The target is the bacterial protein aq_1857.

Target sequence: MQEQAQQFIFKVTDKAVEEIKKVAQENNIENPILRIRVVPGGCSGFQYAMGFDDTVEEGDHVFEYDGVKVVIDPFSMPYVNGAELDYVVDFMGGGFTIRNPNATGSCGCGSSFSCG

Starting nanobody, numbered sequentially along the chain: QVQLVESGGGLVQVGGSLRLSCVVSGSTFSSAIIGWYRQAPGKRREMVADINSAGGTLYAGSVKGRFTISRDNAKKTSYLQMNNVKPEDTGVYYCRLFGLYSYWGQGTQVTVSS

All structures and binding outcomes here are computed predictions, and none has been measured.

## Design 1: L58F, Y59Q, Y101V

The starting nanobody is our first reference. Its Leu58 rests on target Val38, Val39, Pro40, Phe46 and Phe75, and Tyr59 grazes Phe75. Binder Tyr101 touches target Ile29 and hydrogen-bonds to the Asn27 backbone. Is this variant predicted to bind more tightly than the reference?

Result: No, far less tightly. No reliable pose emerges. Phenylalanine may crowd the hydrophobic patch, and valine cannot make tyrosine's hydrogen bond.

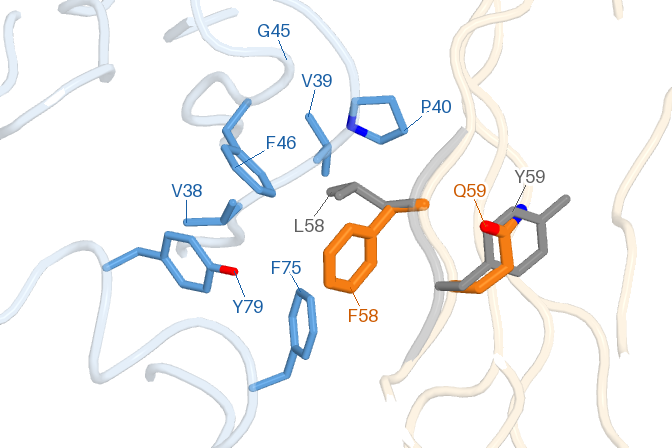
L58F and Y59Q overlaid on the reference pose near target Pro40, Phe46 and Phe75, with old side chains gray, new ones orange and target residues blue. Only one of the repeated predictions is pictured each time, with dashes for its possible hydrogen bonds; a bond that most other predictions lack is treated as absent in the text.

## Design 2: F98Y, L100R

In the binder's CDR3 loop, Phe98 lies against target Arg35, Arg37, Ala49 and Met50, while Leu100 contacts and pairs backbones with target Phe52. Do these changes hurt or help predicted binding?

Result: They hurt badly, leaving the complex uncertain. Both make a nonpolar side chain more polar, which may weaken packing.

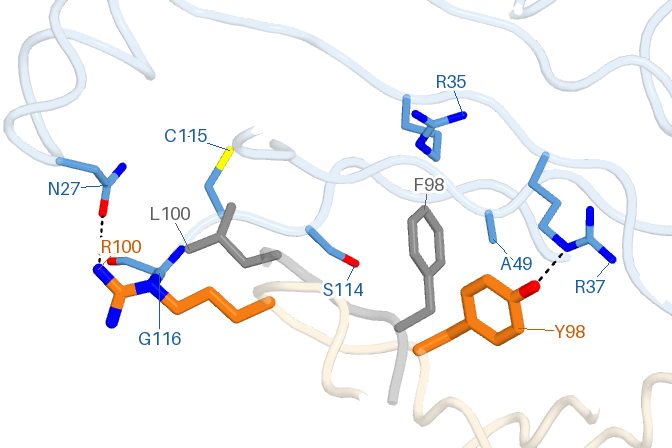
L100R and F98Y near target Arg35, Arg37 and Ala49.

## Design 3: D50V, F98W, G99S

Binder Asp50 forms a salt bridge with target Arg37 and touches Pro40. Binder Phe98 also meets Arg37, and Gly99 brushes target Met50 and Gly51. Are these changes harmful or helpful to the modelled complex?

Result: Very harmful, with no dependable pose. Valine cannot form the salt bridge, and the larger CDR3 residues may not fit.

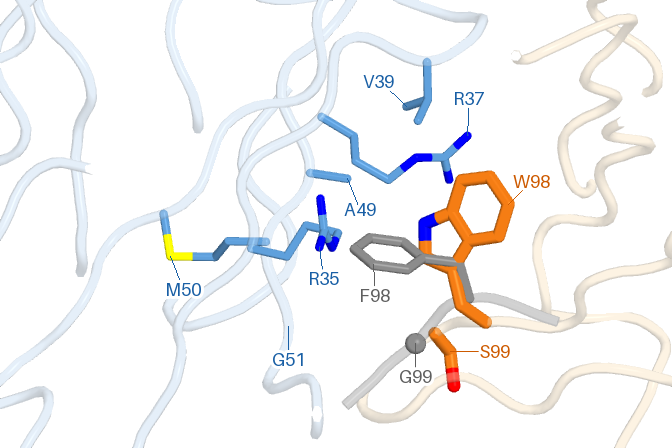
F98W and G99S overlaid on the reference pose near target Arg37, Met50 and Gly51.

## Design 4: L58M, S102N

Binder Leu58 sits on the hydrophobic patch around target Pro40, and binder Ser102 makes a backbone hydrogen bond with target Phe52. Is tighter binding predicted?

Result: Yes, and this becomes the reference. Met58 keeps the patch except for Val38. Asn102 retains the backbone bond and adds a hydrogen bond and packing with target Asp53. Binder Tyr101 gains target Phe52 but loses its Asn27 bond, and binder Arg96 loses a salt bridge to Asp53. Flexible methionine or the new amide could explain the gain.

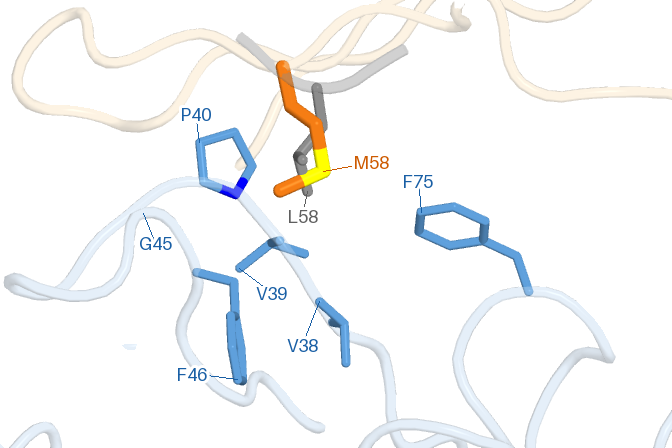
L58M near target Val39, Pro40, Phe46 and Phe75.

## Design 5: S31T, Y101R, N102H

Binder Ser31 has no lasting target contact. Binder Tyr101 now lies along target Ile29, Phe52, Asp53 and Asp54, hydrogen-bonding to the last, and binder Asn102 bonds to Asp53. Do these changes hurt or help predicted binding?

Result: They hurt greatly, and the pose becomes unreliable. Arginine might seem suited to the aspartates, but it may replace the ring's packing poorly.

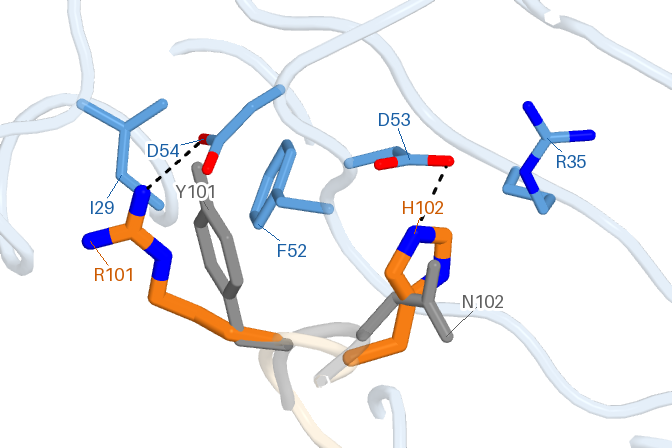
N102H and Y101R near target Phe52, Asp53 and Asp54.

## Design 6: D50F, F98L, Y101R

Binder Asp50 and Phe98 both contact target Arg37, while binder Tyr101 covers target Ile29 and Phe52. Is this set harmful or helpful in the model?

Result: Very harmful, with no convincing complex. Removing a salt bridge and both CDR3 rings probably costs too much.

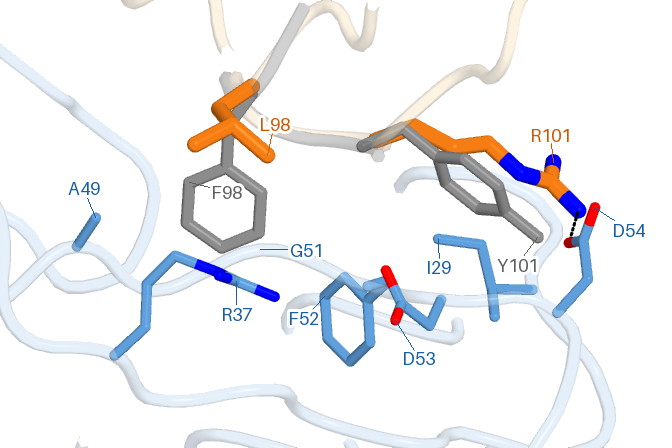
Y101R and F98L near target Ile29, Arg37 and Phe52.

## Design 7: S53W, M58L

Binder Ser53, in CDR2, makes no regular target contact, while Met58 touches target Val39, Pro40, Phe46 and Phe75. Should this variant bind more tightly, according to the prediction?

Result: No, far less tightly, and its placement is uncertain. The starting design accommodates Leu58, so the bulky tryptophan is the likelier cause.

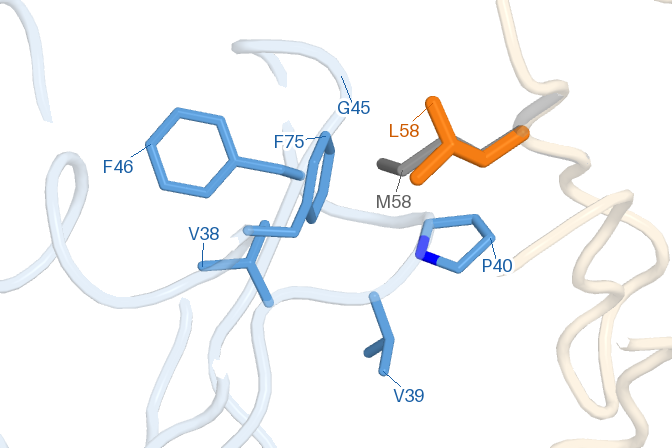
M58L overlaid on the reference pose near target Val39, Pro40 and Phe75.

## Design 8: D50K, M58E

Binder Asp50 pairs with target Arg37, and binder Met58 lies against target Phe46 and Phe75. Do these changes hurt or help predicted binding?

Result: They hurt severely, and no clear pose remains. Lysine would probably repel Arg37, while glutamate would bring charge onto a hydrophobic surface.

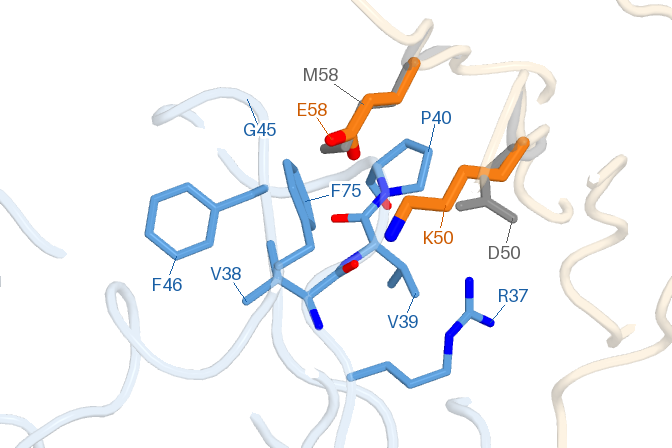
M58E and D50K overlaid on the reference pose near target Arg37, Phe46 and Phe75.

## Design 9: S31G, N102I

Binder Ser31 has no stable contact, while Asn102 hydrogen-bonds to target Asp53 and the Phe52 backbone. Is this pair harmful or helpful to the predicted complex?

Result: Very harmful, with no trustworthy pose. Isoleucine's side chain cannot bond to Asp53, and glycine may loosen CDR1.

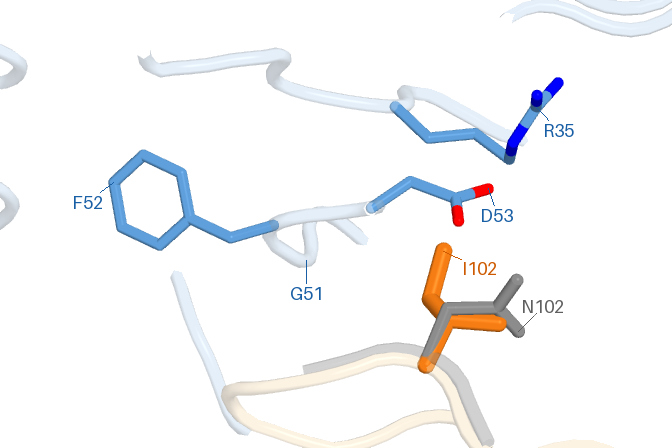
N102I near target Arg35, Phe52 and Asp53.

## Design 10: I33M, F98Y, Y101N

Binder Ile33 touches target Val39, binder Phe98 sits by target Arg35 and Arg37, and binder Tyr101 reaches target Ile29 and Phe52. Does the model favor tighter binding?

Result: No, much weaker binding, without a reliable pose. Asparagine may be too short to cover tyrosine's surface, though any of these changes could contribute.

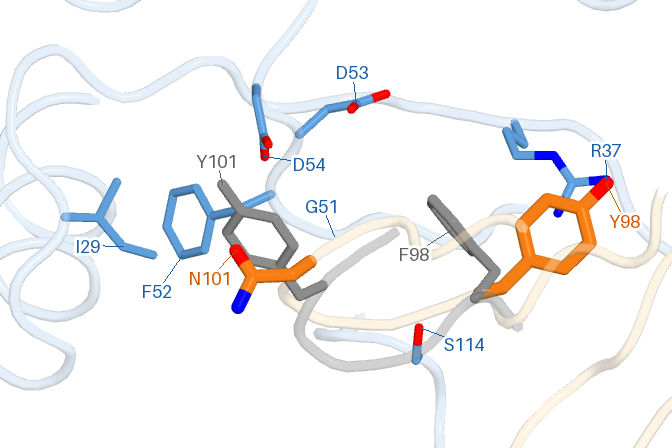
F98Y and Y101N overlaid on the reference pose near target Ile29, Arg37 and Phe52.

## Design 11: D50T, M58L

Binder Asp50 bridges to target Arg37, and both it and Met58 touch target Pro40. Do these changes hurt or help predicted binding?

Result: They hurt badly, leaving the pose in doubt. Leucine is tolerated in the starting design, so suspicion falls on threonine, which is polar but uncharged.

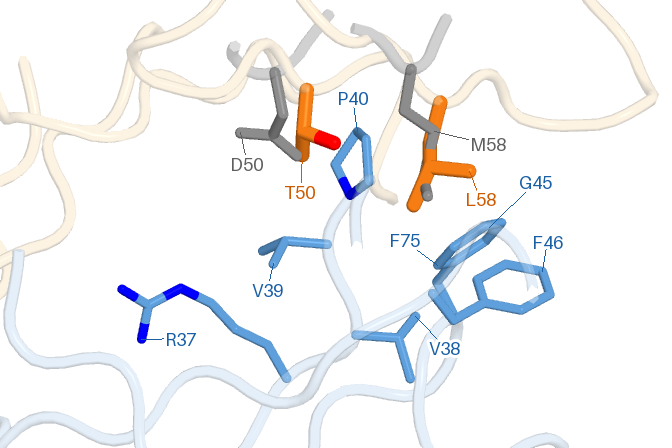
M58L and D50T near target Arg37, Pro40 and Phe75.

## Design 12: S31D, R96K, F98R

Binder Ser31 lacks a consistent contact. Binder Arg96 leans on target Arg37 despite the positive charge there and on nearby Arg35, and binder Phe98 touches both. Are these changes harmful or helpful in the model?

Result: Very harmful, with no credible pose. Arg98 would add positive charge beside the target's arginines, a plausible source of repulsion.

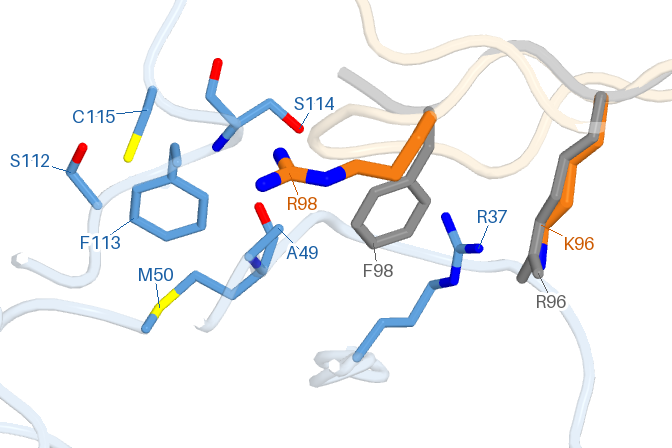
F98R and R96K overlaid on the reference pose near target Arg37, Ala49 and Met50.

## Design 13: I33V, G56D

Binder Ile33 contacts target Val39, and Gly56, in CDR2, only skims target Pro40. Is this variant predicted to bind more tightly than the reference?

Result: Yes, and it becomes the reference. Val33 keeps the Val39 contact, while Asp56 settles against target Pro40 and Gly41. No new salt bridge appears, so added packing may be the benefit, although valine's share is unknown.

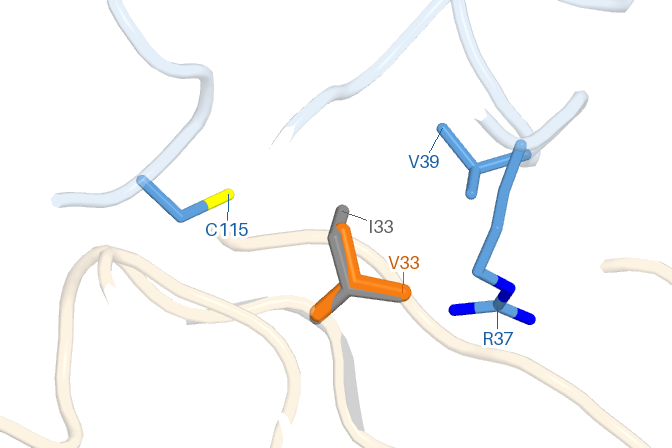
I33V near target Arg37 and Val39.

## Design 14: R96Y, Y101Q

Binder Arg96 sits close to target Arg35 and Arg37, and binder Tyr101 rests on target Ile29 and Phe52. Do these changes hurt or help predicted binding?

Result: They hurt considerably. Tyr96 removes the like-charge pairing, keeps Arg37 and hydrogen-bonds to target Asp53. However, Gln101 holds only Ile29, and binder Asp56 and Phe98 lose target Gly41 and Gly51, respectively. The lost packing may outweigh the better charge balance.

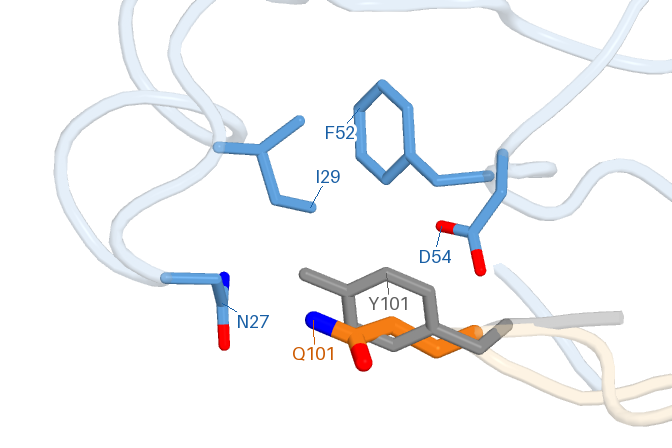
Y101Q near target Ile29, Phe52 and Asp54.

## Design 15: T28G, S31T, I34L

All these binder positions lie in CDR1. Thr28 and Ile34 make no sustained target contact, and Ser31 just brushes target Ser114. Is this set harmful or helpful to the modelled complex?

Result: Helpful, and it becomes the reference. None of the new residues touches the target consistently, so contacts do not explain the gain. An effect on loop shape is possible.

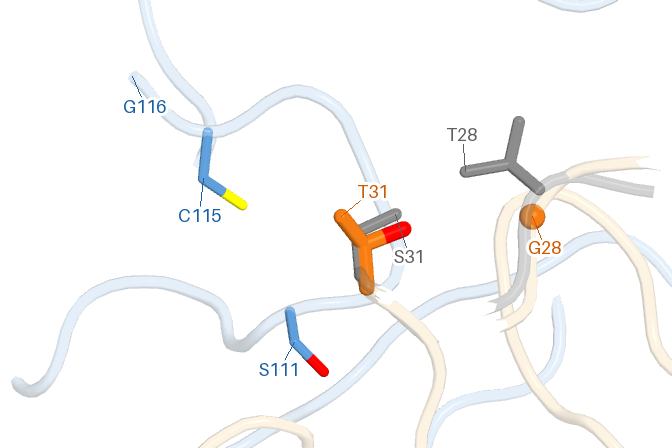
S31T and T28G with target Ser111, Cys115 and Gly116.

## Design 16: F98Y, N102Y

Binder Phe98 spans target Arg35, Arg37 and Ala49 through Gly51, while binder Asn102 bonds to target Phe52 and Asp53. Is tighter binding predicted?

Result: No, binding is predicted to be far weaker. Tyr102 keeps the Phe52 bond and reaches Arg35, Arg37 and Ala49 through Gly51, but loses Asp53. Tyr98 retains only Arg37, and binder Arg96 loses that contact. The new ring at 102 appears to displace its neighbors, so its added contacts come at a price.

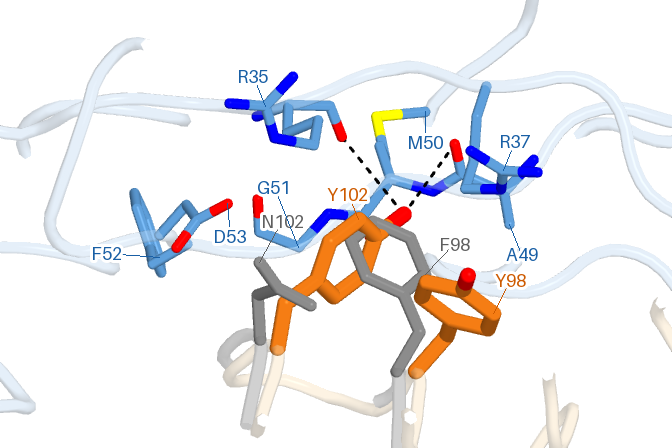
N102Y and F98Y near target Arg35, Arg37, Met50 and Asp53.

## Design 17: D50G, I51L

Binder Asp50 pairs with target Arg37, and Ile51 makes glancing contact with target Pro40. Do these changes hurt or help predicted binding?

Result: They hurt greatly, and the model finds no secure pose. Glycine's removal of the salt bridge seems a likelier cause than the conservative leucine swap.

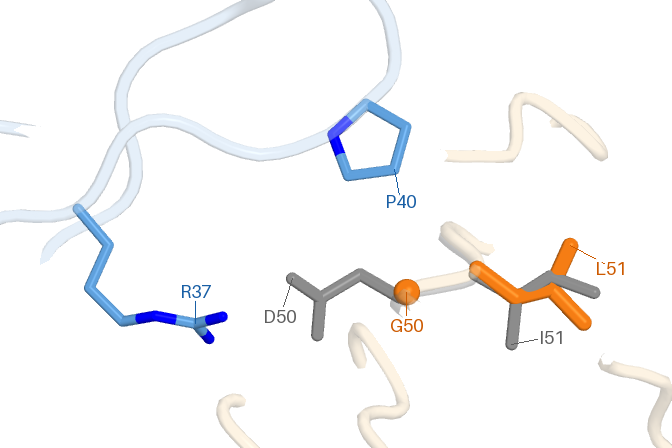
D50G and I51L overlaid on the reference pose near target Arg37 and Pro40.

## Design 18: D50E, F98L, L100R

Binder Asp50 and Phe98 meet target Arg37, and binder Leu100 lies against target Phe52 and Phe113. Are these changes harmful or helpful to the predicted complex?

Result: Very harmful, with an unresolved pose. Glutamate keeps the charge but may reach too far, and the CDR3 changes could disrupt packing by themselves.

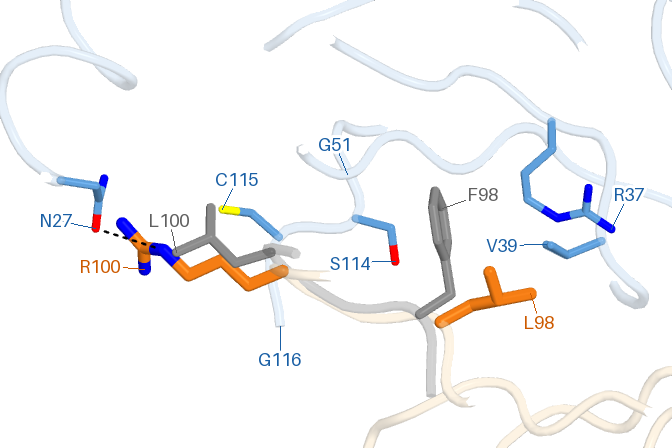
L100R and F98L near target Arg37, Val39 and Gly51.

## What the target wants

The best is Design 15, carrying T28G, S31T, I33V, I34L, G56D, L58M and S102N. It has a confidently modelled interface and is predicted to bind far better than the start.

Final sequence: QVQLVESGGGLVQVGGSLRLSCVVSGSGFSTAVLGWYRQAPGKRREMVADINSAGDTMYAGSVKGRFTISRDNAKKTSYLQMNNVKPEDTGVYYCRLFGLYNYWGQGTQVTVSS

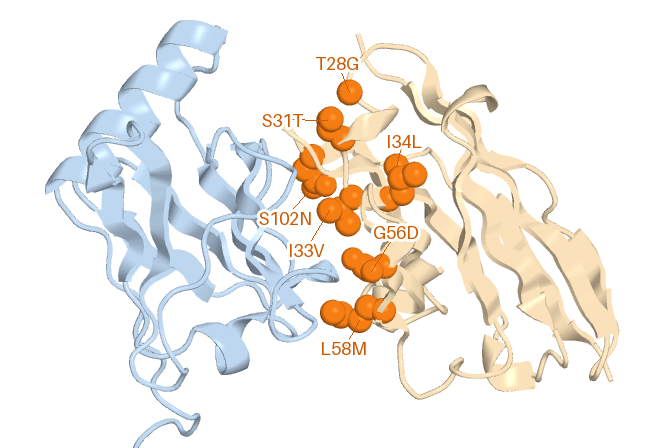
The final complex, with the target pale blue, the binder pale orange and the changed side chains as orange spheres.

Every design combines changes, so single-position preferences are inferences. Around target Arg37, the predictions favor Asp50 for its salt bridge and Phe98 for packing, supported by a hydrogen bond from binder Tyr37. Every design replacing Asp50 or Phe98 fares far worse, even with glutamate or tyrosine. Binder Arg96 stays despite its charge, and framework Arg45 forms a salt bridge with target Glu57.

On the patch around target Val39, Pro40 and Phe75, the predictions favor moderate-sized nonpolar side chains, Val33 and Met58, with Asp56 at the edge. Along target Phe52, they favor backbone pairing through binder positions 100 and 102, with nonpolar Leu100, aromatic Tyr101 and a compact hydrogen-bonding Asn102 facing target Asp53.

The predictions argue against adding positive charge near the target's arginines, placing charge on its hydrophobic surfaces, and putting bulky residues at binder positions 53 or 102.